# Side-chain substitutions in a minibinder against ATP synthase subunit F

The target was ATP synthase subunit F from Eubacteriales, or possibly one domain of it: MRYYCISDDPDVLTGMRLAGVDGVCATTSKEVEAAVAKVSADPSVAVLLVTDGCYALYPERLDELKLTAEHPLVNIISDSRGSRREPNFITRLINEAIGIKI

The starting design was a 92-residue minibinder: SPFDDEVLEVFVEVERLETPNGREFKIIIVILIGKKGNLGIYIYVIFKDEPEPRAFDFYIPNAKEKKVKVDIDVDDDGNVTVTVTVTPKPHN

The two are predicted to dock like this:
Amino acid sequence: MRYYCISDDPDVLTGMRLAGVDGVCATTSKEVEAAVAKVSADPSVAVLLVTDGCYALYPERLDELKLTAEHPLVNIISDSRGSRREPNFITRLINEAIGIKI
Amino acid sequence: SPFDDEVLEVFVEVERLETPNGREFKIIIVILIGKKGNLGIYIYVIFKDEPEPRAFDFYIPNAKEKKVKVDIDVDDDGNVTVTVTVTPKPHN
Repeated sequence: MRYYCISDDPDVLTGMRLAGVDGVCATTSKEVEAAVAKVSADPSVAVLLVTDGCYALYPERLDELKLTAEHPLVNIISDSRGSRREPNFITRLINEAIGIKI
Repeated sequence: SPFDDEVLEVFVEVERLETPNGREFKIIIVILIGKKGNLGIYIYVIFKDEPEPRAFDFYIPNAKEKKVKVDIDVDDDGNVTVTVTVTPKPHN
């Protein structure tokens, strides 16, 4: 089972690689389309992680993949928007992740 | 690999923040949730005015039976303190 990330933000790729998840940077709809097609054709990729920005560039095929829940499973990664000065929001994220499904 | 579990879910959060005197930095958080209930936490702190990021990683076995709290403190001098508090869930 392999994870793969498509991101318009190189910082997301940096974090994903720290966690052992490979990926590619894509900043145009053509680049996102090509990356999605390549991942869809690769049976070793079980989960595709896509940033919000990439999703906005190529939403129709990603919506189709997400709804079918077949290969690959698609998860849209959102970054937190706005200037947050309260560091405890991260504690809430972690508690929600543990409480979601294990 | 330090994460000795089959990855079930992945969460990524990117935050763009400032210290009290306006020094800009980013926090990248990756959370891996394993099929056996183990938790991997990876934190990457990047100051706009520094070339080298700060990286922190934590592995919490059997995390579904625990409460996990993460506190990140970043000051104007670029000191980063990450505290992970792990306590058992009540009524075990």

The site included a target helix running from D11 to A19, strand residues such as Y3, L49 and I77, and a largely hydrophobic stretch from F89 onward. The binder faced it mainly with strands 1, 2, 3 and 5. Every structure and binding outcome here was predicted by computation, and none was measured.

## Strands 2 and 3 against the target helix

The first variant, K26→T, replaced a strand 2 lysine that lay against target D11 and formed a salt bridge with it. Computed against the starting design, it was negative for binding. The complex could not be modelled reliably, but a short, neutral threonine presumably could not replace the charge pairing.

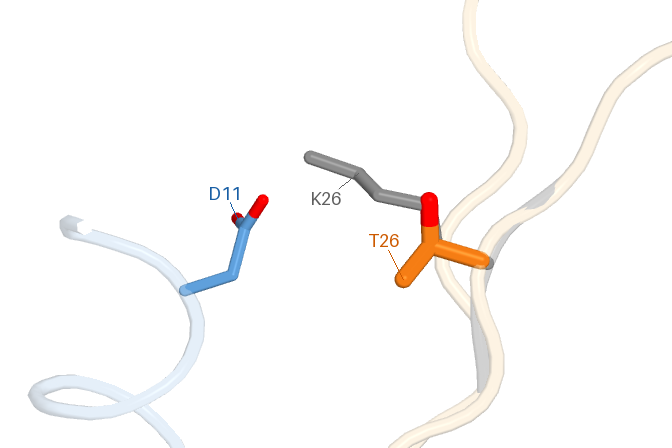
K26→T laid onto the earlier design's pose near target D11, with the old side chain gray, the new one orange and target residues blue. Only one of the repeated predictions is pictured each time, with dashes for its possible hydrogen bonds; the text follows the consensus of the predictions, so the two can differ.

Y42→R changed a strand 3 tyrosine that rested on target L18 and A19. This variant was predicted to lose affinity. No dependable binding geometry emerged, though those nonpolar residues probably suited an aromatic ring better than a charged group.

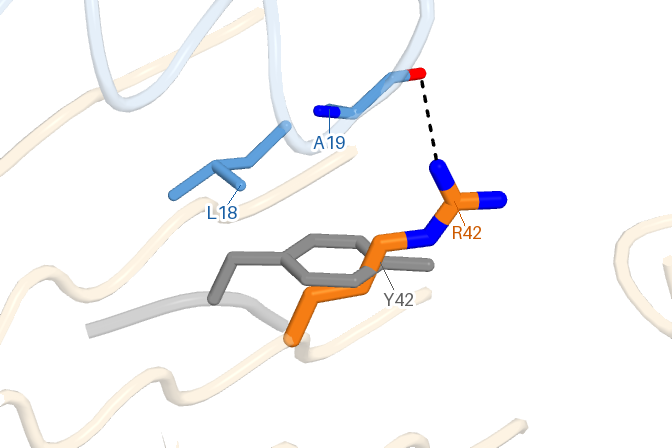
Y42→R with target L18 and A19.

V30→K altered a strand 2 valine lying over target G15 and M16. Given this lysine, the binder was expected to bind worse. Its placement became uncertain. Glycine lets a partner approach a helix closely, and a long, charged side chain likely fitted that space poorly.

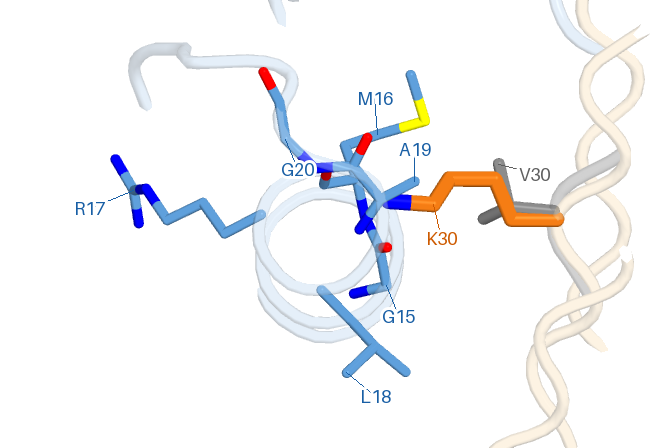
V30→K laid onto the earlier design's pose, beside target residues G15 through G20.

I28→R, on the same strand, replaced an isoleucine touching target D11. Compared with the starting design, it produced looser predicted binding. Arginine beside aspartate might look attractive, but there was no reliable structure to show a pairing. Losing a compact, strand-favoring side chain may have mattered more.

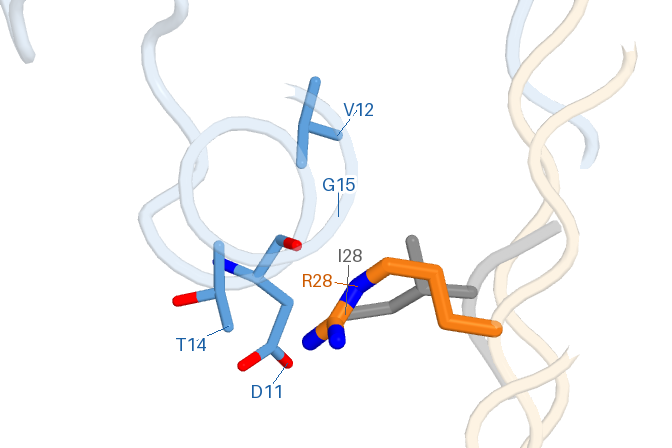
I28→R with target D11, V12, T14 and G15.

## Strand 1 and the neighboring sheet

L8→V shortened a strand 1 leucine that only grazed target K101. Modelled binding was enhanced, and this became the best design so far. V8 itself just brushed target Y3 and K101, but the binder shifted: V14 met target D79, R16 made a backbone hydrogen bond with target S80, and K26 paired with target D9. Contacts from V10 to target L49 and from V30 to target G15 were lost. Valine's preference for strands may have helped indirectly.

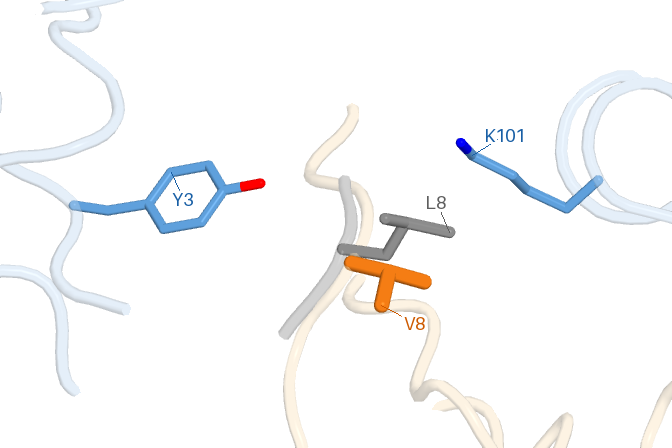
L8→V with target Y3 and K101.

With V8 carried forward, L17→D replaced a strand 1 leucine resting against target R85. The computed effect was strongly negative for binding. The aspartate found no lasting partner, both V14 and R16 lost backbone hydrogen bonds to target S80, and R16 lost its salt bridge to target D79. Aspartate is a poor strand former and may have loosened this edge.

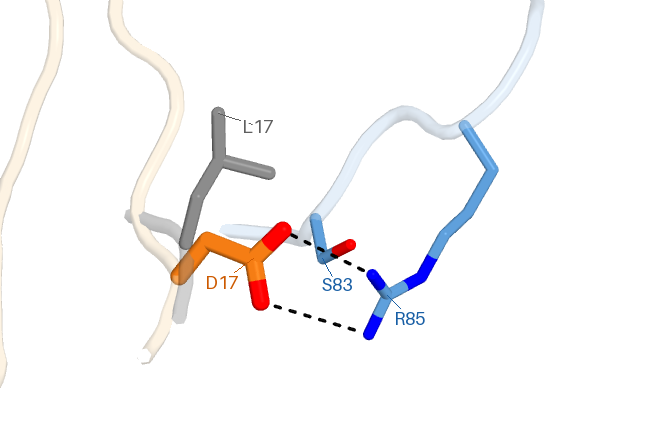
L17→D near target S83 and R85, with the old binder laid onto the new pose.

Y44→H changed a strand 3 tyrosine that now covered target T14 and G15. The variant was predicted to lose affinity relative to the best design so far. Histidine kept both neighbors, but the binder moved, separating I29 from target F89 and I90, and I31 from target L93. The cost seemingly came from that distant hydrophobic packing.

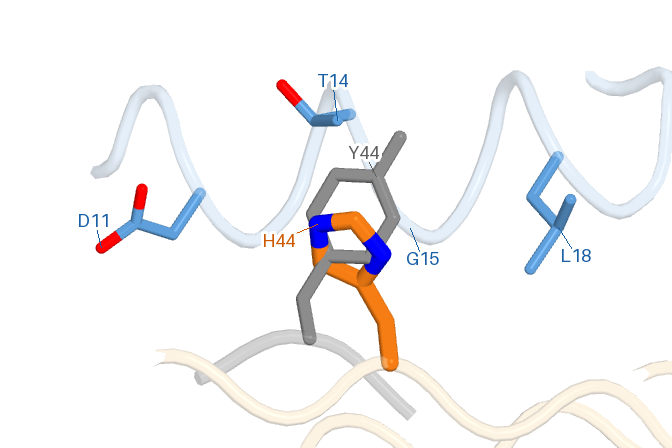
Y44→H with target D11, T14, G15 and L18.

R16→K replaced a strand 1 arginine that formed salt bridges with target D9 and D79, touched target R81 and shared a backbone hydrogen bond with target S80. With lysine, the binder was expected to bind worse. K16 held no persistent contact, and in the shifted complex V14 also lost its bond to target S80. Positive charge alone apparently could not replace arginine's broad hydrogen-bonding group.

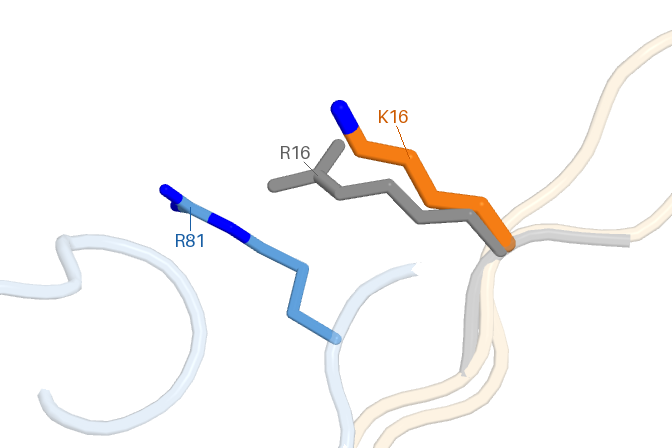
R16→K near target R81, with the old binder laid onto the new pose.

L32→F enlarged a strand 2 leucine that scarcely reached target A19. It produced tighter predicted binding than the best design so far and was kept alongside V8. The ring lightly touched target M16, A19 and V21. As the binder resettled, V10 traded target Y3 for L49 and I77, and F11 met target S78, although V12 and V14 gave up some packing. The larger ring may have seated the sheet better on this nonpolar patch.

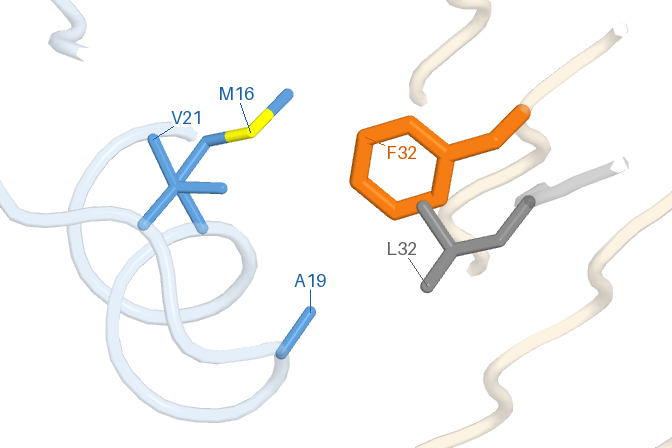
L32→F with target M16, A19 and V21.

## Charged positions on the sheet and a loop

K26→T was tried on this new background, where the lysine formed a salt bridge with target D11. Modelled binding was greatly diminished. Threonine made no lasting contact and nothing else in the interface changed, pointing to the lost salt bridge as the likely cause.

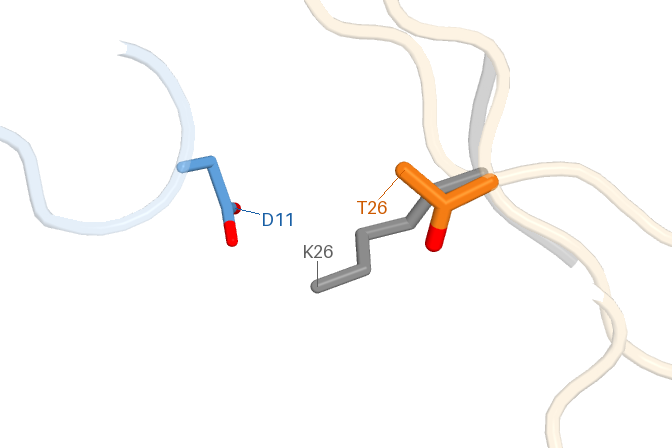
K26→T with target D11.

K64→W replaced a loop lysine that had no regular contact with the target. The computed result was about flat for binding, and the substitution was not kept. Tryptophan did reach target F89, but a contact from a possibly mobile loop may have been worth little.

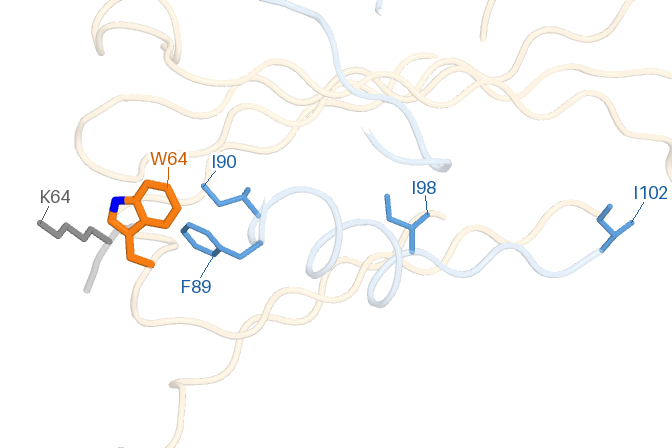
K64→W with target F89, I90, I98 and I102.

## The middle of the sheet and the target's 77–80 segment

F11→I changed a strand 1 phenylalanine lying against target S78. This variant was predicted to lose affinity. Isoleucine touched target A97 instead, and the binder shifted, bringing I29 and I31 onto target L93 while I28 left target G15. These mixed changes did not clearly explain the result.

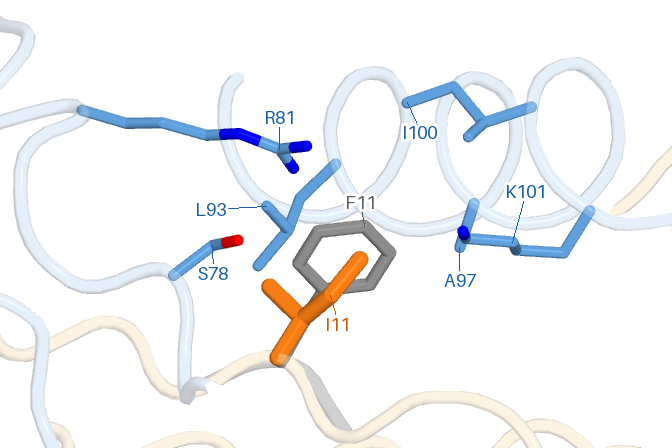
F11→I with target S78, R81, L93, A97, I100 and K101.

V30→G removed the strand 2 side chain that sat over target G15 and M16. Given glycine, the binder was expected to bind far worse. Position 30 lost its hold, and in the rearranged complex binder V10, F11 and V12 parted from target I77, S78 and V12, respectively. Together with the lysine variant, this suggested a need for a compact hydrophobic side chain that also supports the strand.

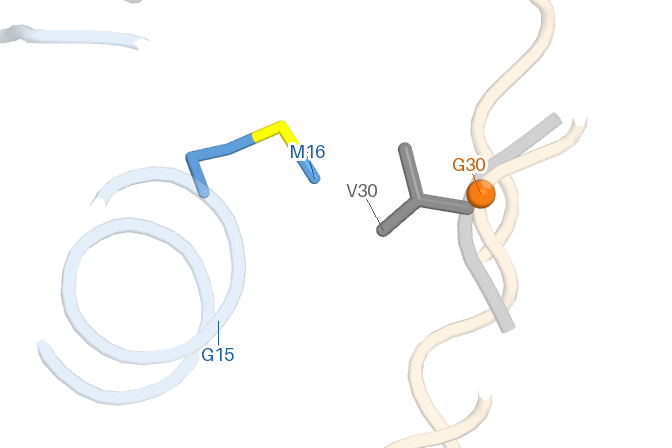
V30→G with target G15 and M16.

E13→I replaced a strand 1 glutamate hydrogen-bonded to the backbone of target S80. Compared with the best design so far, it produced much looser predicted binding. Isoleucine settled against target L93 and I94, while I28 and P53 lost contacts with the target helix at G15 and L18. The directional hydrogen bond had probably helped align the binder in a way that extra hydrophobic contact could not.

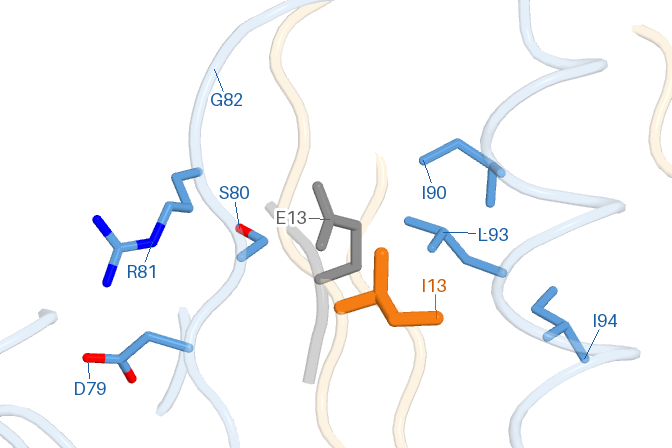
E13→I with target D79 through G82, I90, L93 and I94.

V12→Y changed a strand 1 valine that nestled against target V12 and I77 and paired its backbone with target S78. Modelled binding was sharply diminished. Tyrosine kept those neighbors, reached target T51 and hydrogen-bonded to target S78 and D79. However, the backbone-to-backbone pairing disappeared, F11 left target S78 and I28 left target G15. The bulky ring likely pushed the sheet out of position.

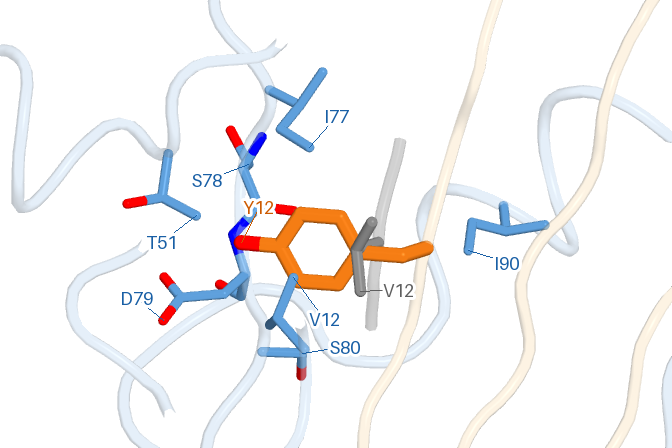
Binder V12→Y with target V12, T51, I77, S78, D79, S80 and I90.

## Around the target's C-terminal stretch

E15→F replaced a strand 1 glutamate that had no consistent target contact in the best design so far. The computed effect was positive for binding, and the substitution was carried forward. Phenylalanine lay against target I100. Binder V10 and F32 took over from V30 at target M16, and binder L39 met target F89. Exchanging an unpaired charge for a ring probably suited this hydrophobic stretch.

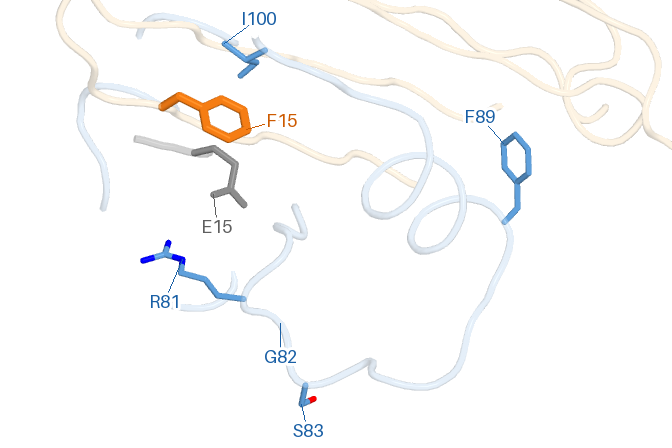
E15→F with target R81, G82, S83, F89 and I100.

V70→I enlarged a strand 5 valine whose backbone was hydrogen-bonded to those of target A97 and G99. The variant was predicted to keep about the same affinity and was not adopted. Isoleucine retained the bonds and touched target I98, while binder L39 and A63 lost target F89. Either β-branched residue seemed able to support the pairing.

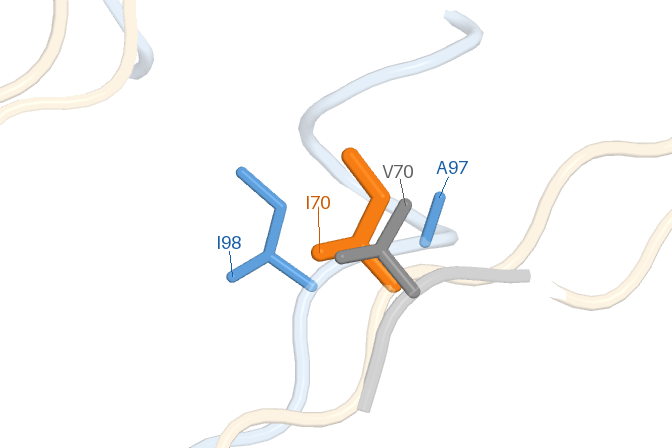
V70→I with target A97 and I98.

## The interface as a whole

The best design overall combined L8→V, L32→F and E15→F: SPFDDEVVEVFVEVFRLETPNGREFKIIIVIFIGKKGNLGIYIYVIFKDEPEPRAFDFYIPNAKEKKVKVDIDVDDDGNVTVTVTVTPKPHN

It was predicted to bind far better than the start, and its interface was modelled with confidence.

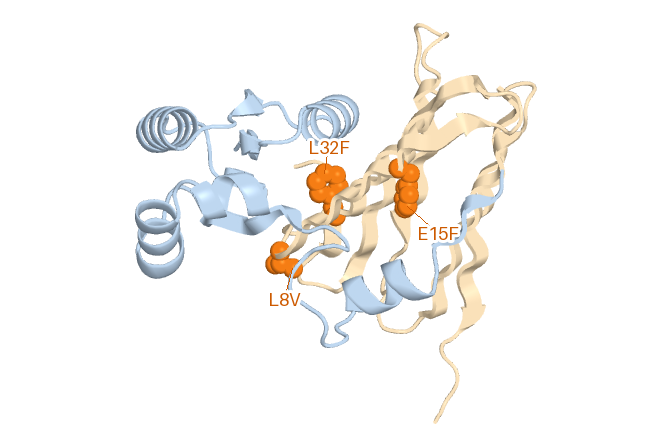
The final complex, with the target pale blue, the binder pale orange and the side chains that differ from the start as orange spheres.

The predictions favored a sheet that covered the target helix and paired with the target's backbone in two places: binder V10 and V12 with target S78, and binder V70, I72 and V74 along target A97 to K101. Over the helix, they favored compact hydrophobic residues at binder positions 28 and 30, with aromatic F32, Y42 and Y44 nearby. Strand 1 did best with valine at 8 and 12 and phenylalanine at 11 and 15. The favored polar anchors were binder K26 and R16 at the acidic patch of target D9 and D11, and binder E13 at target S80.

The predictions argued against replacing those anchors, even conservatively at R16, and against introducing charge at binder positions 17, 28, 30 or 42. They also disfavored emptying position 30 or crowding position 12, where added contacts did not make up for displacing the sheet.